Tuning an antibody against the phosphocarrier protein HPr

The surface this antibody covers on HPr, a phosphocarrier protein from Mycoplasmatota, spans two helical stretches, the neighboring strands and the loops beside them. It offers a patch of exposed hydrophobic side chains, bordered by polar and charged ones. The binder is an antibody Fv, made of a heavy-chain and a light-chain variable domain.

The target sequence: MKDLTVTIIDPIGLHARPASFVASEASKYKSEILLTHNKIGRSGNLKSIMNILTLGIKKNDSITIKFNGEDESEALEGVKKSLIDNNIIEG

The starting design: VH: QVQLVQSGAEVKKPGASVKVSCKASGYTFTDYLMHWVRQAPGQGLEWMGRIFVDIGLTKYAPRLQDRVTMTRDTSTSTVYMELSSLRSEDTAVYYCARIFFGETDYWGQGTTVTVSS VL: DVVMTQSPLSLPVTLGQPASISCKSSQSLESPLEPALVNWFQQRPGQSPRRLIYEVSYRDSGVPDRFSGSGSGTDFTLKISRVEAEDVGVYYCMQMNENSSTFGQGTRLEIK

Residues are numbered sequentially along each chain, without an antibody numbering scheme. Each mutant is built from, and compared with, the best design so far, called the baseline. All structures and binding outcomes here are computer predictions, with nothing measured at the bench.

The first mutant, light-chain E98W, shows a large predicted loss in affinity. In CDR-L3, Glu98 hydrogen-bonds to target Ser48 and to the backbone of target Ile49 and Met50, where a helix begins. A carboxylate suits the exposed amides at such a site. Tryptophan is bulky and cannot accept those bonds, which may be why the mutant has no reliable modelled placement. The baseline stays.

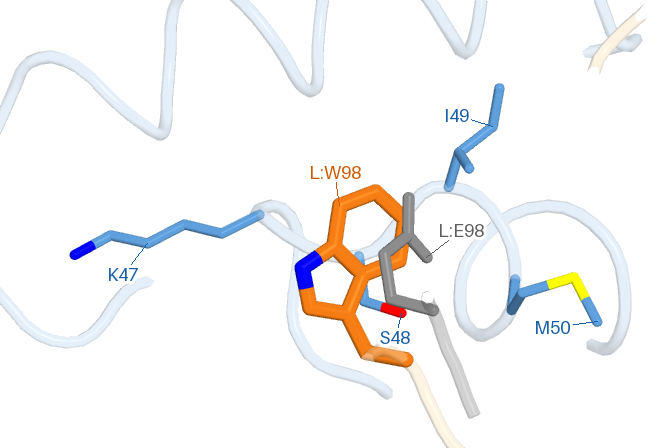
Light-chain E98W beside target Lys47, Ser48, Ile49 and Met50, with the old side chain gray, the new one orange and target residues blue. Throughout, dashed lines are the polar contacts of just the one model drawn; a bond that most other predictions lack is treated as absent in the text.

With heavy-chain F100L and light-chain N99S applied, binding is predicted to be maintained. Heavy-chain Phe100, in CDR-H3, only grazes target Leu53, and leucine makes no lasting contact. Neither side chain at light-chain position 99 engages the target. Heavy-chain Phe101 loses its packing on target Leu53 at no apparent net cost, and neither change is kept.

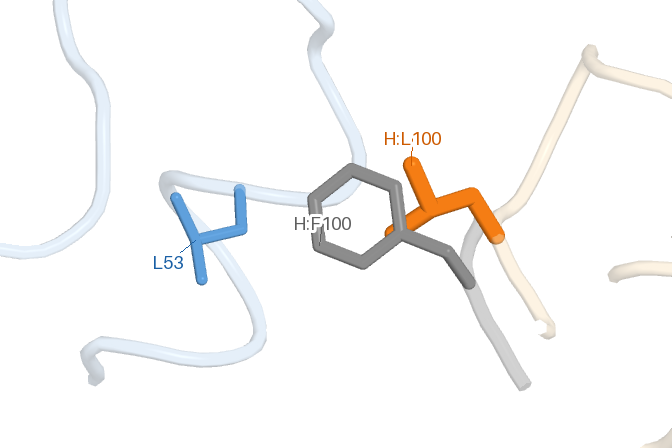
Heavy-chain F100L beside target Leu53.

Heavy-chain I55N and F101S, together with light-chain E98W, are flagged for a large predicted affinity loss. In the baseline, heavy-chain Ile55 rests against target Arg17, and heavy-chain Phe101 against target Leu53 and Thr54. Both become polar, and no dependable complex emerges. E98W is already damaging alone, so this discarded mutant says little about the other two changes.

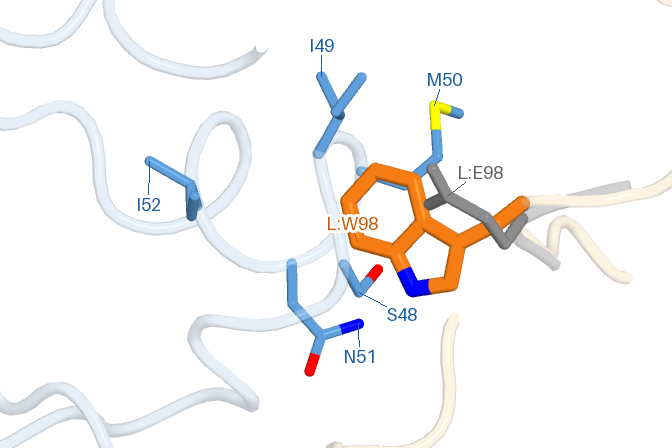
Light-chain E98W, overlaid on the baseline pose, with target Ser48, Ile49, Met50, Asn51 and Ile52.

For heavy-chain F101Y with light-chain L33F, the computed verdict is strongly unfavorable. Light-chain Leu33, in CDR-L1, lies against target Glu32, Leu34 and Asn45, and shares a backbone hydrogen bond with that asparagine. The mutant puts a ring there and adds a hydroxyl to the heavy-chain ring beside target Leu53. Either could crowd the interface, but the pose is too uncertain to tell, and both are dropped.

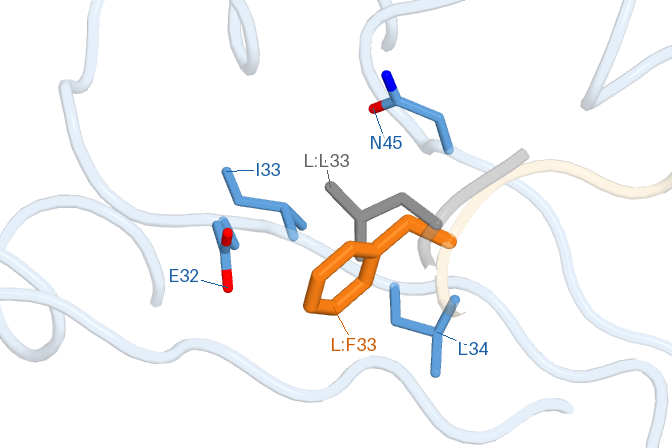
Light-chain L33F with target Glu32, Ile33, Leu34 and Asn45.

Heavy-chain G102R, modelled against the target, gives a gain in affinity. The CDR-H3 glycine has no stable contact, whereas arginine reaches the backbone of target Thr54 and Leu55 and hydrogen-bonds to it. Light-chain Met96 also settles against target Met50. These additions seem to outweigh bringing a positive charge near target Arg42, and the mutant becomes the baseline.

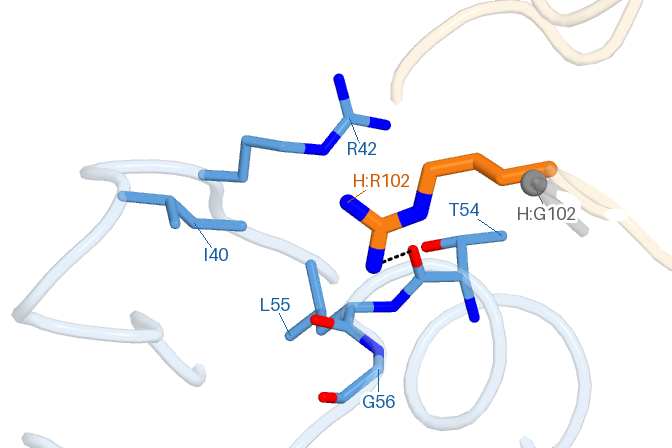
Heavy-chain G102R with target Ile40, Arg42, Thr54, Leu55 and Gly56.

With light-chain L33I and E98D in place, binding is expected to be enhanced. Ile33 keeps the leucine's contacts with the target strands. The shorter Asp98 still hydrogen-bonds to target Ser48 and the Ile49 backbone, and now packs against target Met50. Light-chain Tyr58 gains contact with target Arg42, while heavy-chain Phe52 leaves target Met50 and light-chain Glu34 leaves target Asn51. A shorter acid may fit the helix end more snugly, though neither change is tested alone. Both carry forward.

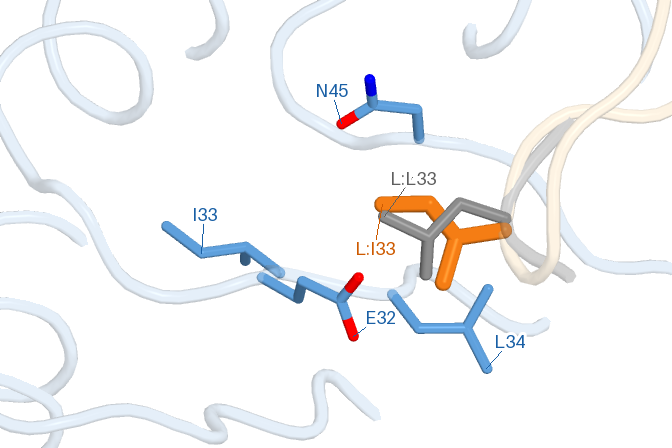
Light-chain L33I with target Glu32, Ile33, Leu34 and Asn45.

The prediction flags heavy-chain D54E and F100W for an affinity gain. In this baseline, Asp54 of CDR-H2 forms a salt bridge with target Arg17. Glutamate, one carbon longer, keeps it and also hydrogen-bonds to target His15 and the Ala16 backbone. Heavy-chain Trp100 reaches target Leu53, where phenylalanine has no firm hold, and heavy-chain Leu33 regains contact with target Met50. Extra reach plausibly helps at either site, and both changes join the baseline.

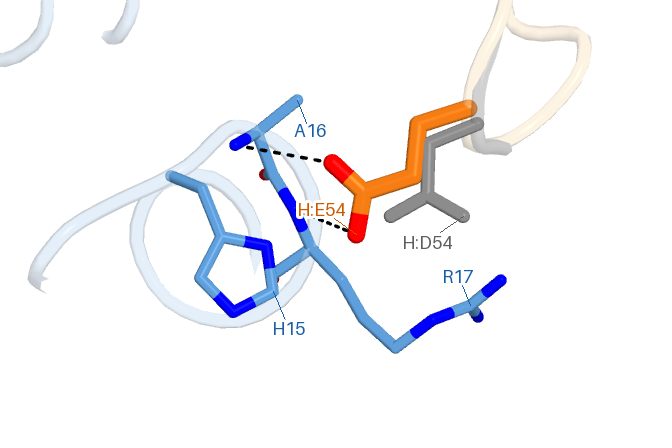
Heavy-chain D54E with target His15, Ala16 and Arg17.

Looking at heavy-chain E103D, the predicted effect on binding is neutral. Neither acid at this CDR-H3 position holds on to the target, so shortening the side chain while keeping its charge probably matters little. The baseline is unchanged.

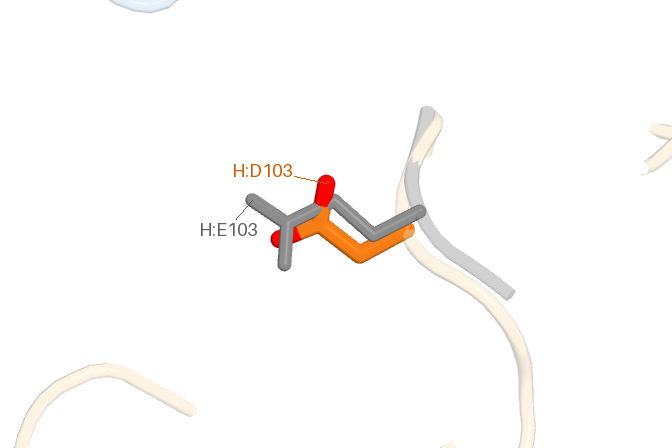
Heavy-chain E103D, with no target residue near enough to draw.

The mutant carrying light-chain L37Y and D98W shows a steep loss in computed affinity. Light-chain Leu37 normally touches target Thr54, while light-chain Asp98 bonds to target Ser48 and the backbone just beyond it. The mutant cannot be placed with confidence, like the earlier ones with tryptophan at position 98. That makes D98W the likely cause and leaves the tyrosine's effect unknown. Neither is retained.

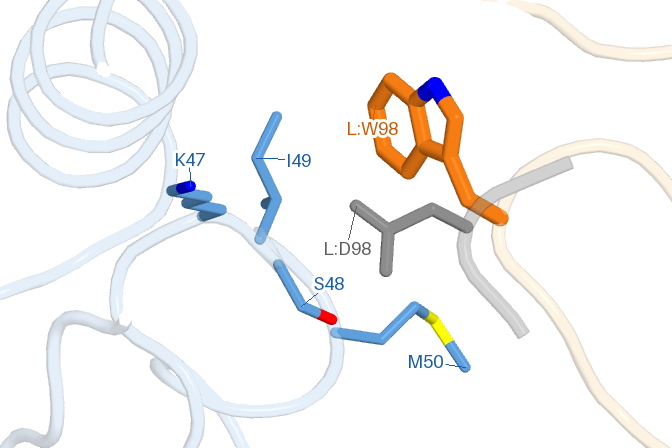
Light-chain D98W with target Lys47, Ser48, Ile49 and Met50.

With heavy-chain W100V and F101L applied, predicted binding is reduced. Valine gives up the tryptophan's contact with target Leu53. Heavy-chain Phe101 by now covers target Met50, Leu53 and Thr54, but leucine reaches only Thr54. The smaller side chains probably leave the hydrophobic patch less well covered, despite a renewed contact between light-chain Tyr58 and target Arg42. The baseline keeps its rings.

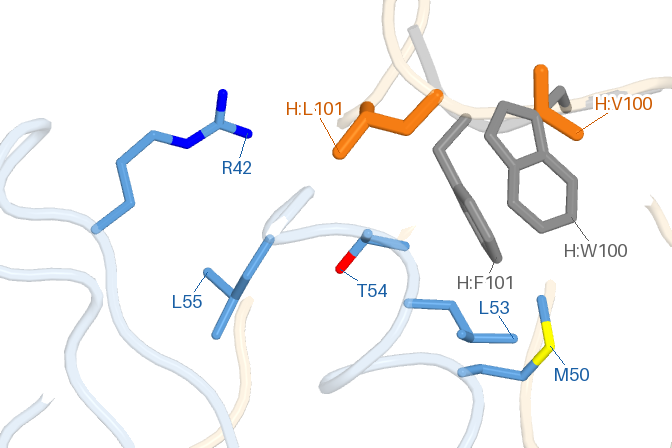
Heavy-chain F101L and W100V with target Arg42, Met50, Leu53, Thr54 and Leu55.

Heavy-chain R102Y and light-chain D98T draw a flag for a predicted affinity loss. Tyrosine removes the like charge near target Arg42 and lies against target Thr54 and Gly56, but forfeits the arginine's bond to the Thr54 backbone. Threonine keeps none of the aspartate's contacts, and heavy-chain Leu33 slips off target Met50. Lost hydrogen bonds at either site could explain the result, and the mutant is set aside.

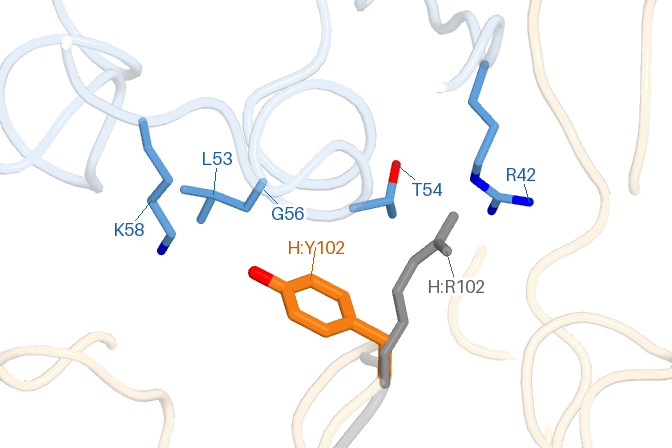
Heavy-chain R102Y with target Arg42, Leu53, Thr54, Gly56 and Lys58.

For heavy-chain G56D and E103D with light-chain E34S, the modelled verdict is favorable. Neither heavy-chain position engages the target before or after. Light-chain Ser34 keeps the glutamate's hydrogen bond to target Asn45 without its packing. Heavy-chain Arg102 no longer sits close to target Arg42, which may ease repulsion, while light-chain Asp98 loses its bond to the target Met50 backbone. The contacts do not clearly explain the gain, although E103D being neutral alone points toward the other changes. All three enter the baseline.

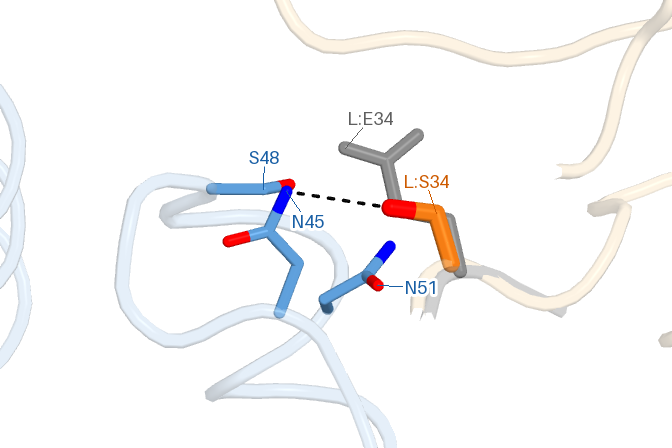
Light-chain E34S with target Asn45, Ser48 and Asn51.

Heavy-chain F101M with light-chain Y58H comes out with a loss in predicted affinity. Methionine touches the same target residues as phenylalanine: Met50, Leu53 and Thr54. In CDR-L2, histidine loses the tyrosine's faint contact with target Arg42, and heavy-chain Arg102 again lies near that positive charge. Light-chain Asp98 recovers its bond to the target Met50 backbone. A flexible side chain may fill the patch less well than a ring, but the contacts leave the cause open. The baseline stands.

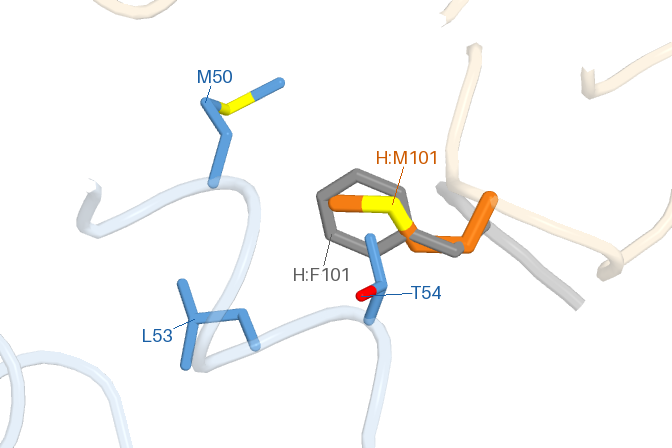
Heavy-chain F101M with target Met50, Leu53 and Thr54.

With heavy-chain F101S and light-chain M96W and N97L applied, binding is expected to be sharply reduced. Serine retains only target Thr54, losing Met50 and Leu53. In CDR-L3, Trp96 still meets target Met50, while Leu97 loses the asparagine's glancing touch on it. Light-chain Leu37 also parts from target Thr54, and heavy-chain Arg102 nears target Arg42. Stripping a ring from the patch while adding bulk nearby may unsettle the fit. None of the changes is kept.

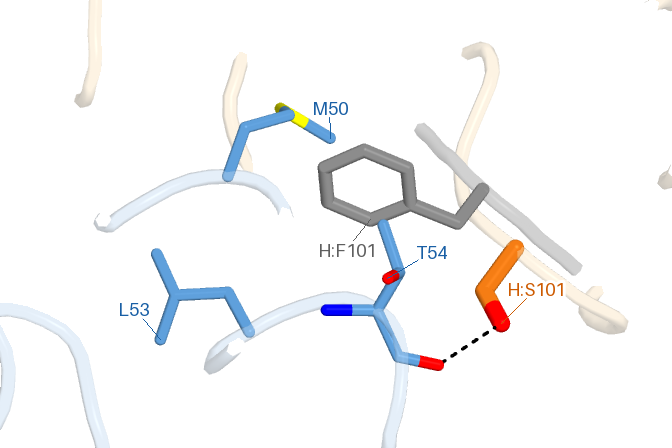
Heavy-chain F101S with target Met50, Leu53 and Thr54.

The flag on heavy-chain F52L with light-chain E55T and D98T is a predicted affinity loss. Heavy-chain Phe52 spans target Ile49, Met50 and Leu53, whereas leucine touches target Ala16 and Leu53. Light-chain Glu55 forms a salt bridge with target Arg42 and rests on target Thr54, but threonine does neither. Light-chain Thr98 again fails to engage, and light-chain Ser34 loses its bond to target Asn45. With losses this widespread, no single change can take the blame, and the baseline holds.

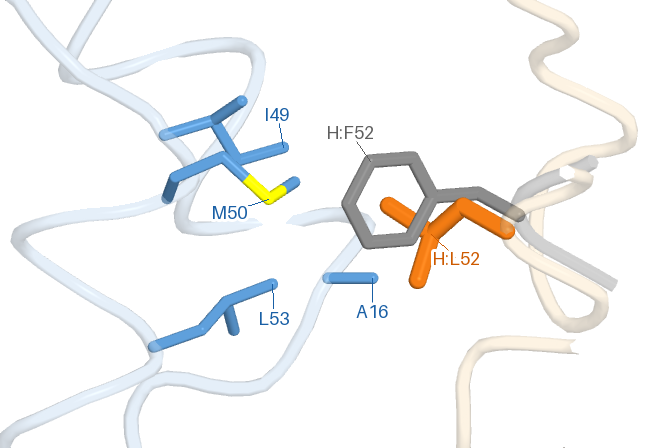
Heavy-chain F52L with target Ala16, Ile49, Met50 and Leu53.

Looking at heavy-chain F101T and light-chain S34N, the computed verdict is unfavorable. Threonine hydrogen-bonds to the backbone of target Thr54 but abandons target Met50 and Leu53. Asparagine keeps the bond to target Asn45 and adds packing, while heavy-chain Arg102 approaches target Arg42 once more. The new contacts apparently do not repay the lost hydrophobic cover, and both changes are dropped.

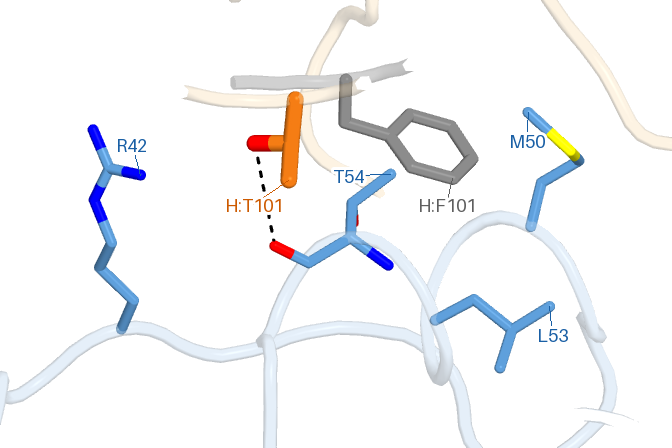
Heavy-chain F101T with target Arg42, Met50, Leu53 and Thr54.

The best design overall carries heavy-chain D54E, G56D, F100W, G102R and E103D, plus light-chain L33I, E34S and E98D. It is predicted to bind far better than the start, with a confidently modelled interface.

The final sequences: VH: QVQLVQSGAEVKKPGASVKVSCKASGYTFTDYLMHWVRQAPGQGLEWMGRIFVEIDLTKYAPRLQDRVTMTRDTSTSTVYMELSSLRSEDTAVYYCARIWFRDTDYWGQGTTVTVSS VL: DVVMTQSPLSLPVTLGQPASISCKSSQSLESPISPALVNWFQQRPGQSPRRLIYEVSYRDSGVPDRFSGSGSGTDFTLKISRVEAEDVGVYYCMQMNDNSSTFGQGTRLEIK

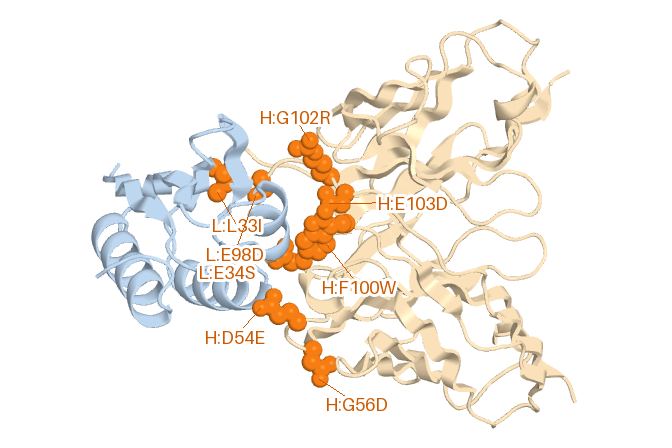
The whole final complex, with the target pale blue, the binder pale orange and side chains that differ from the start as orange spheres.

Against this target, the predictions favor aromatic cover for the hydrophobic patch around Ile49, Met50, Leu53 and Thr54. Heavy-chain Phe52, Trp100 and Phe101 supply it, supported by heavy-chain Leu33 and Arg50 and light-chain Leu37 and Met96. Every mutant replacing heavy-chain Phe101 fares worse, though each also carries other changes.

Around the patch, they favor acids of suitable length: light-chain Asp98 at target Ser48 and the helix start, heavy-chain Glu54 at target His15 to Arg17, and light-chain Glu55 opposite target Arg42. Aliphatic light-chain Ile33 and small, polar Ser34 suit the strand at target Asn45. Arginine at heavy-chain 102 helps when introduced, although it has no stable contact in the final model. The predictions argue most clearly against tryptophan at light-chain 98, and more tentatively against threonine there, shrinking the heavy-chain rings, or adding a ring at light-chain 33.